The target is a DUF2135 domain-containing protein from Leptospiraceae.

Target sequence: MFLSRQNNSFGKSNGSLGIRFLASFVVIYSLSIMYLGAETVSIDSPNGGFTTGRIQKISGTVTGINPEKVTVVINGIPQMVPLYEGKFSFSTVASPGDNLVEVRAGKAYDKVSFFAKVPPRDIKVVLTWDTASYTDLWVIDPSGEKCYWAHTSTKSGGNLVYDDASFAPQTFTMSKALPGNYAVQAQYYAPFNAQVTRAKVYVVLYEGTPREKRKQYQFTMTRAQQVYHLGNFEIEPD

Starting minibinder sequence: MNLEGLKLIKIVYKEEYSIVVYYDEAKGRDVVITLDRVEGTILINLTDEGKEDITYLEDLTDEEYEEYYEELFG

Computed backbone of the complex, before any changes:
């Protein structure tokens, strides 16, 4: 080791110049590897805070990995959300009170909480699936009225929240439910390149109240255009 | 599950789940079997009923699992 090793331009010894070049090369190389290999996810919206809006657009950015979908968990409900050119964006129905949004892409993870000052809801039905396919949520209420992409608001107060021409989750909601039986269906409208598609439905009843109940259903879809019956649930009279 | 009379249509292997699709010609419907490694289940779904038969892997011995897997997935 030389005291003047930083100033030694050349030398066979492992002097300060050789150590500085090696250390500089390792640092530059390590930073380059770390930058190129870093997998990150960032939730761009919401940024936390407070809202009175029931419908929320969740968006973010993924860098260093490019999966077809990311996993978004909102208050324990996992959803598969498409990634387009490193970005995801989808519409959801906020829970009354605290909403914890968690996003995973490979090993990358981010989370944000926001508070929604919104009324409780009698029904929320979330359809999610694992492929880049057009899959459509259908909910038939006790009056026989069907809520789906071509009838997004029902006379009974059902509403469909979804992103047009998207592989993102779809949500049915109804603030005051009709008593009776509800049927939950999905149409496997266009599989595209999917061989099969796994669908999950999460039903949240009386969300934001002590009566809150959750149910889930799952199904594997295999035939284009076919309508699948995923499950039923009941609303008791008051 | 009696697989006699079912026609194998496709098998899809993924890390998180494996799926086999049979066609039941007598009833004109698909029989879809899903091994879900995340949930720890084997699901049998009938396409025209919205019904499912669920077997939990934690309820099987290793021998029962191997026999069941071989029967369904080959």
């Amino acid at each position: 080791m030389f005291l003047s090793r930083q100033n030694n331009s050349f030398g066979k010894s492992n002097g300060s110049l050789g150590i500085r070049f090696l250390a500089s090369f390792v640092v530059i190389y390590s930073l380059s590897i770390m930058y190129l290999g870093a997998e990150t996810v960032s939730i761009d919206s919401p940024n936390g805070g407070f809202t009175t809006g029931r419908i929320q657009k969740i968006s973010g950015t993924v860098t260093g990995i490019n999966p077809e979908k990311v996993t978004v968990v909102i208050n324990g409900i996992p959803q598969m959300v498409p990634l387009y050119e490193g970005k995801f964006s989808f519409s959801t129905v906020a829970s009354p009170g605290d909403n914890l949004v968690e996003v995973r892409a490979g090993k990358a993870y981010d989370k944000v909480s926001f508070f929604a000052k919104v009324p409780p809801r009698d029904i929320k039905v979330v359809l999610t699936w694992d492929t880049a396919s057009y899959t459509d949520l259908w909910v038939i209420d006790p009056s026989g009225e069907k809520c789906y992409w071509a009838h997004t608001s029902t006379k009974s107060g059902g509403n469909l929240v979804y992103d047009d021409a998207s592989f993102a989750p779809q949500t049915f909601t109804m603030s005051k439910a009709l008593p009776g039986n509800y049927a939950v269906q999905a149409q496997y409208y266009a599989p595209f390149n999917a061989q099969v598609t796994r669908a999950k439905v999460y039903v949240v009843l009386y969300e934001g109240t002590p009566r809150e109940k959750r149910k889930q259903y799952q199904f594997t879809m295999t035939r284009a255009q076919q309508v699948y019956h995923l499950g039923n649930f009941e609303i008791e009279p008051d | 599950m009696n697989l006699e009379g079912l026609k194998l249509i496709k098998i899809v292997y993924k890390e998180e789940y494996s799926i086999v699709v049979y066609y039941d010609e007598a009833k004109g419907r698909d029989v879809v079997i899903t091994l879900d490694r995340v949930e720890g289940t084997i699901l049998i779904n009938l396409t025209d009923e919205g019904k499912e038969d669920i077997t939990y892997l934690e309820d099987l011995t290793d021998e029962e699992y191997e026999e069941y897997y071989e029967e369904l997935f080959g």

All structures and binding outcomes here come from computed models of the complex, not from measurements.

Problem 1. Binder L43, in strand 4, has no dependable contacts, since the starting design cannot be placed reliably on the target. What is L43I likely to do to binding?

Solution. Likely nothing much. Moving the branch in this hydrophobic side chain leaves the placement uncertain, and the start remains the running best.

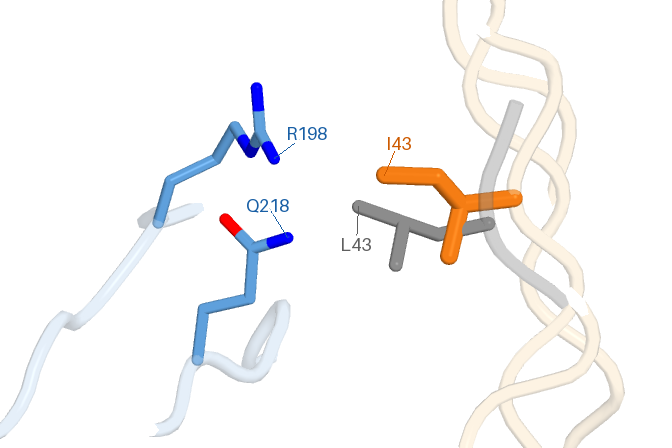
L43I is shown near target R198 and Q218, with the old side chain gray, the new one orange and target residues blue. These views use one predicted model apiece and draw its polar contacts as dashes; the description keeps to bonds found in a majority of the models.

Problem 2. Binder V32, in strand 3, has no established partner either. Does V32K help or harm binding?

Solution. It harms predicted binding and is dropped. A long, charged side chain replaces a small hydrophobic one, but there is no trustworthy complex to show why that matters.

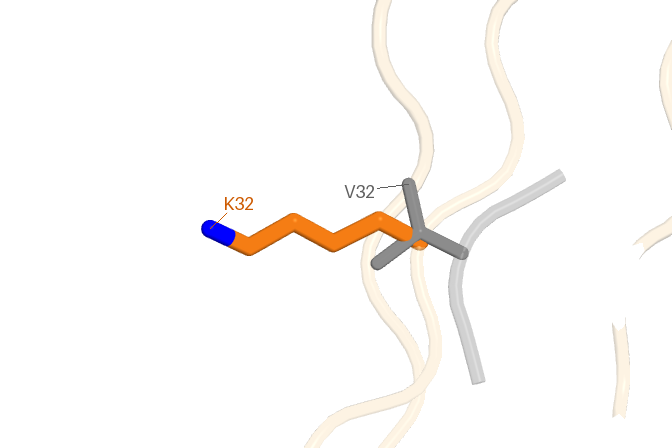
V32K is shown with the old binder laid onto the new pose and no target residue close enough to draw.

Problem 3. Binder D30 in strand 3 and N45 in strand 4 also lack assignable contacts. Should we expect D30S with N45H to leave binding intact, or change it?

Solution. Expect a change for the worse. The variant finds no definite position, and the effects of the two replacements cannot be separated. Neither is kept.

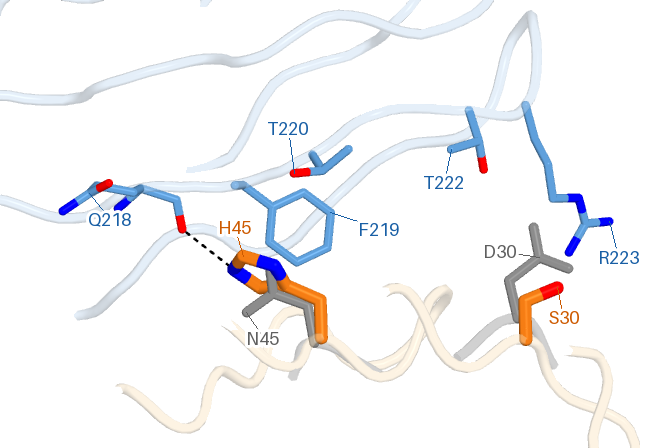
D30S and N45H are shown with target Q218, F219, T220, T222 and R223.

Problem 4. Binder K27 lies in a loop, with its partners unknown. Which way does affinity move with K27D?

Solution. Downward, in the prediction. The docking stays uncertain, so contacts do not explain the cost of reversing this charge. The binder keeps K27.

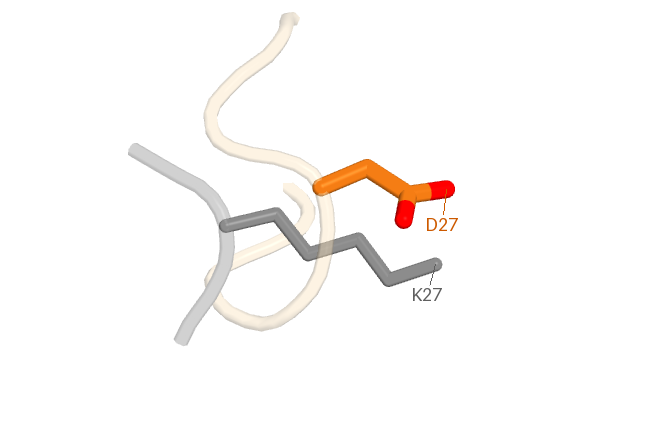
K27D is shown with no target residue near enough to draw.

Problem 5. Binder loop residues E39 and E52 have no reliable contacts. Is the binder improved by E39D with E52R?

Solution. It appears not; predicted binding worsens. One acid is shortened and the other becomes a base, but without a settled complex neither can be singled out. The start is still the running best.

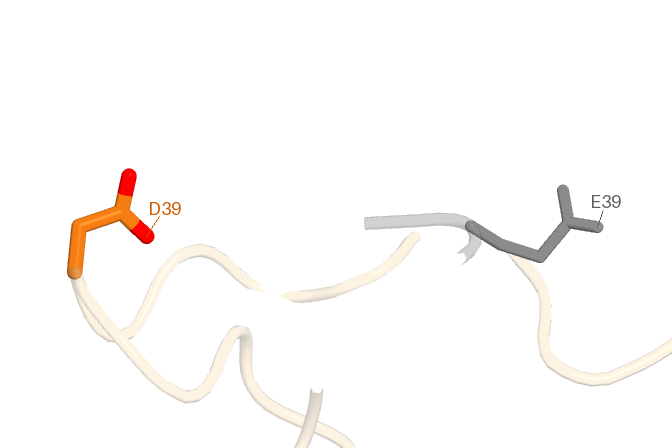
E39D is shown with the old binder laid onto the new pose and no target residue within drawing range.

Problem 6. Binder I19, in strand 2, has no defined partner. What is I19V likely to do to binding?

Solution. Likely enhance it greatly. The binder now takes a definite position, with its V19 resting against target V196 and T220. Valine keeps isoleucine's strand-friendly branching but is one carbon smaller, which suggests that space against this patch is tight. This variant becomes the running best.

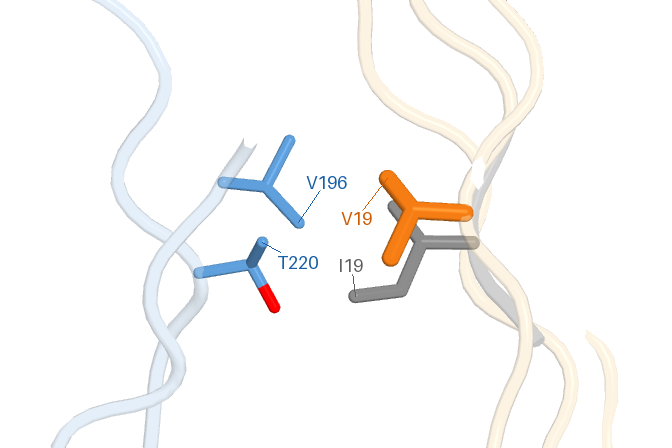
I19V is shown with target V196 and T220.

Problem 7. Binder Y23, in strand 2, lies against target R223. Does Y23F help or harm binding?

Solution. It harms modelled binding. The pose shifts and binder F23 only grazes target R223, although binder T34 gains contact with target R198. The tyrosine hydroxyl may help hold the ring beside the charged arginine. Y23 stays.

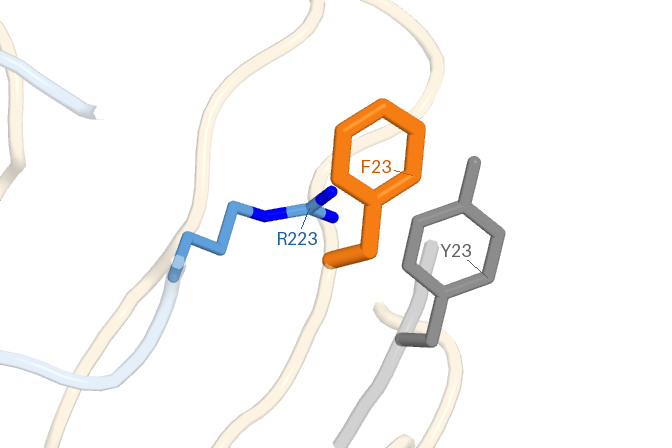
Y23F is shown with target R223.

Problem 8. Binder Y17, in strand 2, hydrogen-bonds to target D130 and leans on R198, while binder V32 rests on target T220 and T222. Should we expect Y17F with V32M to leave binding intact, or change it?

Solution. Expect a large change for the worse. The binder no longer docks reliably. Phenylalanine lacks the hydroxyl for bonding to the aspartate, and methionine may crowd the threonines, but either or both could be responsible. The pair is dropped.

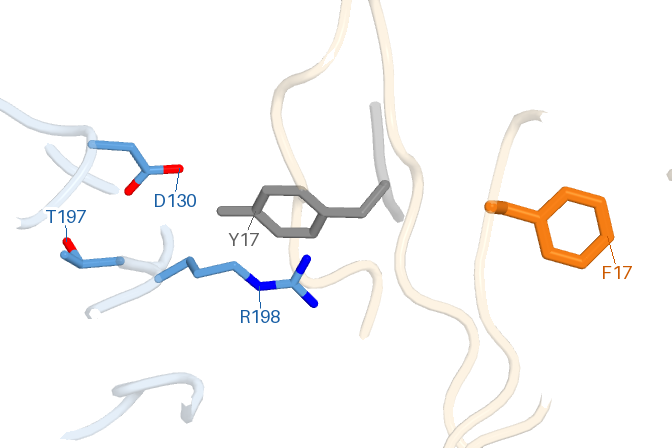
Y17F is shown with target D130, T197 and R198, the variant laid onto the earlier design's pose.

Problem 9. Binder T47, in strand 4, makes no consistent contact with the target. Which way does affinity move with T47V?

Solution. Sharply upward, by prediction. The binder adopts a different pose, with its V47 against target Y228. Valine resembles threonine in shape but has a methyl in place of the hydroxyl, which probably suits the aromatic ring better. The running best now carries I19V and T47V.

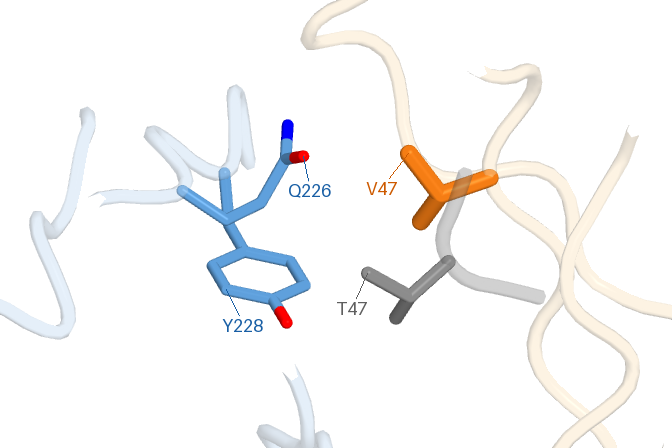
T47V is shown with target Q226 and Y228, the old binder laid onto the new pose.

Problem 10. Binder T34, in strand 3, touches target R198 and hydrogen-bonds to T220. Binder loop residue K51 has a backbone hydrogen bond to target Q226. Is the binder improved by T34F with K51R?

Solution. It appears not; predicted binding is far worse, and the placement becomes unreliable. A bulky ring that cannot supply threonine's hydrogen bond is a plausible cause, though the effect of K51R is not separated from it. Neither is kept.

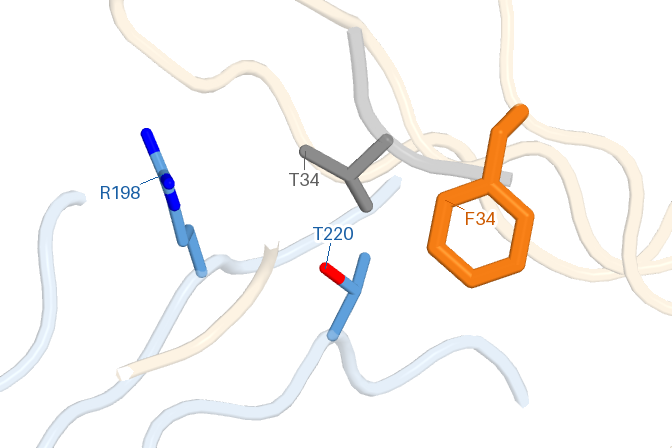
T34F is shown with target R198 and T220, the variant laid onto the earlier design's pose.

Problem 11. Binder loop residue E52 hydrogen-bonds to target Q185, touches V227 and pairs backbone to backbone with H229. What is E52Y likely to do to binding?

Solution. Likely diminish it greatly. In a shifted pose, binder Y52 merely brushes target Q216 and Y217. Binder K51 loses its bond to target Q226, and binder I54 leaves target F219 and Y228. New contacts, from binder Y17 to target D130 and binder E39 to target K200, evidently do not compensate. The ring may not fit where glutamate held the loop in place, and E52 stays.

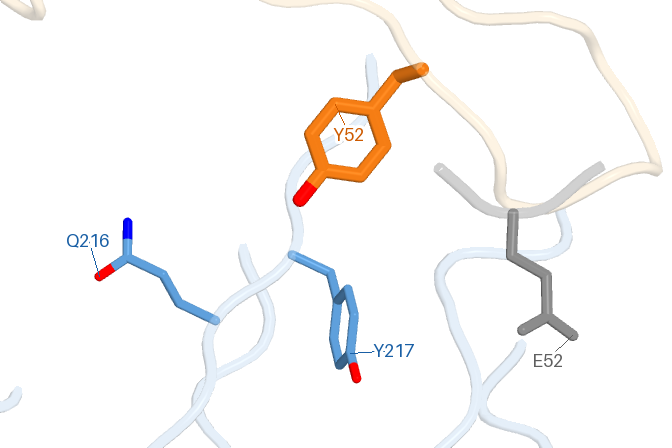
E52Y is shown with target Q216 and Y217, the old binder laid onto the new pose.

Problem 12. Binder V19, in strand 2, sits against target V196 and T220. Does V19N help or harm binding?

Solution. It severely harms predicted binding, and no dependable complex remains. Asparagine is near valine in size but polar and less suited to a strand. Since isoleucine also does poorly, the site seems to need a side chain that is both compact and hydrophobic. V19 is retained.

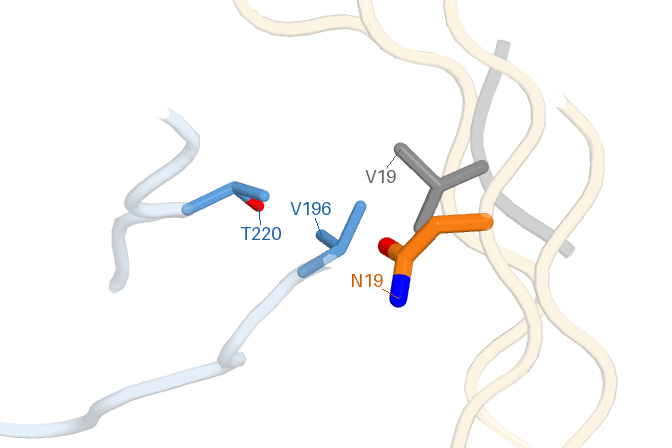
V19N is shown with target V196 and T220.

Problem 13. Binder V47, in strand 4, contacts target Y228. Should we expect V47E to leave binding intact, or change it?

Solution. Expect it to become far worse. Binder E47 hydrogen-bonds to target Q226 instead, and the pose shifts. Binder Y17, E39 and N45 gain contacts with target D130, K200 and F219, respectively, while binder K14, K51 and E52 lose their links to target D130, Q226 and Q185. A charged group is probably a poor substitute for nonpolar contact with the ring. The running best stands.

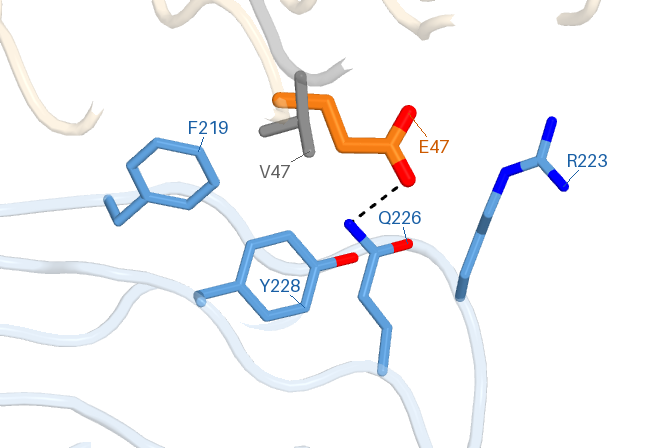
V47E is shown with target F219, R223, Q226 and Y228.

Problem 14. Take binder V47 again, resting on target Y228. Which way does affinity move with V47R?

Solution. Steeply downward, in the model. Binder R47 lies along target Q226 and hydrogen-bonds to it. The pose shifts, bringing some new contacts but breaking the same links from binder K14, K51 and E52. Opposite charges fare alike and threonine also trails valine, so polarity seems to matter more than the sign of the charge. V47 stays.

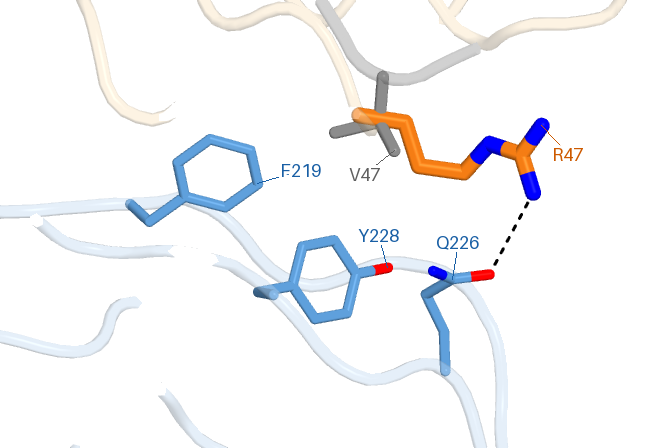
V47R is shown with target F219, Q226 and Y228.

Problem 15. In the binder loop after strand 4, D48 has no persistent target contact and D53 only skims target H229. Is the binder improved by D48A with D53L?

Solution. It appears so; predicted binding is better. Binder L53 settles against target F219 and forms a backbone-to-backbone hydrogen bond with H229, while binder A48 just reaches target Q226. As the pose shifts, binder V21 meets target T222, and binder E39 forms salt bridges with target R198 and K200. Binder K14 loses its salt bridge to target D130, binder D30 its packing against target R223, and binder K51 its bond to target Q226. Leucine against an aromatic ring could explain the gain, but neither replacement is tested alone. Both are kept.

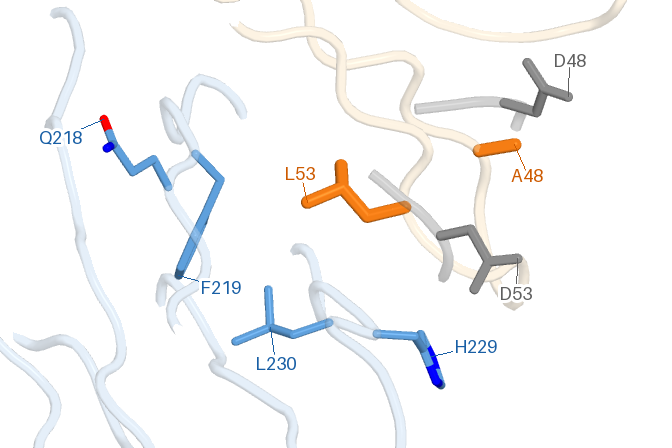
D48A and D53L are shown with target Q218, F219, H229 and L230, the old binder laid onto the new pose.

The best design overall carries I19V, T47V, D48A and D53L. Its interface is modelled with confidence, and it is predicted to bind far better than the start.

Final sequence: MNLEGLKLIKIVYKEEYSVVVYYDEAKGRDVVITLDRVEGTILINLVAEGKELITYLEDLTDEEYEEYYEELFG

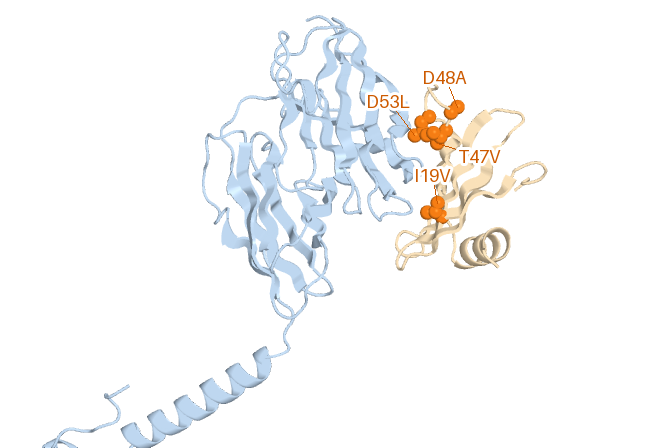
The final complex is shown with the target pale blue, the binder pale orange and side chains that differ from the start as orange spheres.

Against this target, the predictions favor a binder sheet with compact hydrophobic side chains. The clearest cases are valine at binder position 19, against target V196 and T220, and at position 47, against target Q226 and Y228. Binder V12, V21 and V32 extend this surface over target V196, T220 and T222. Binder L43 and L53 cover target F219, with the backbone of L53 bonded to target H229.

Polar partners complete the modelled interface, though their individual contributions are not isolated. The hydroxyls of binder Y17 and T34 suit target D130 and T220, and binder N45 bonds to the target backbone at Q218 and T220. Acids meet the target's positive charges: binder D30 pairs with target R223, binder D36 with target R198, and binder E39 with target R198 and K200.

The predictions disfavor isoleucine or asparagine at binder position 19, polar or charged residues at 47, phenylalanine at 23 and tyrosine at 52. On weaker evidence, they also argue against long side chains at 32 and phenylalanine at 17 or 34.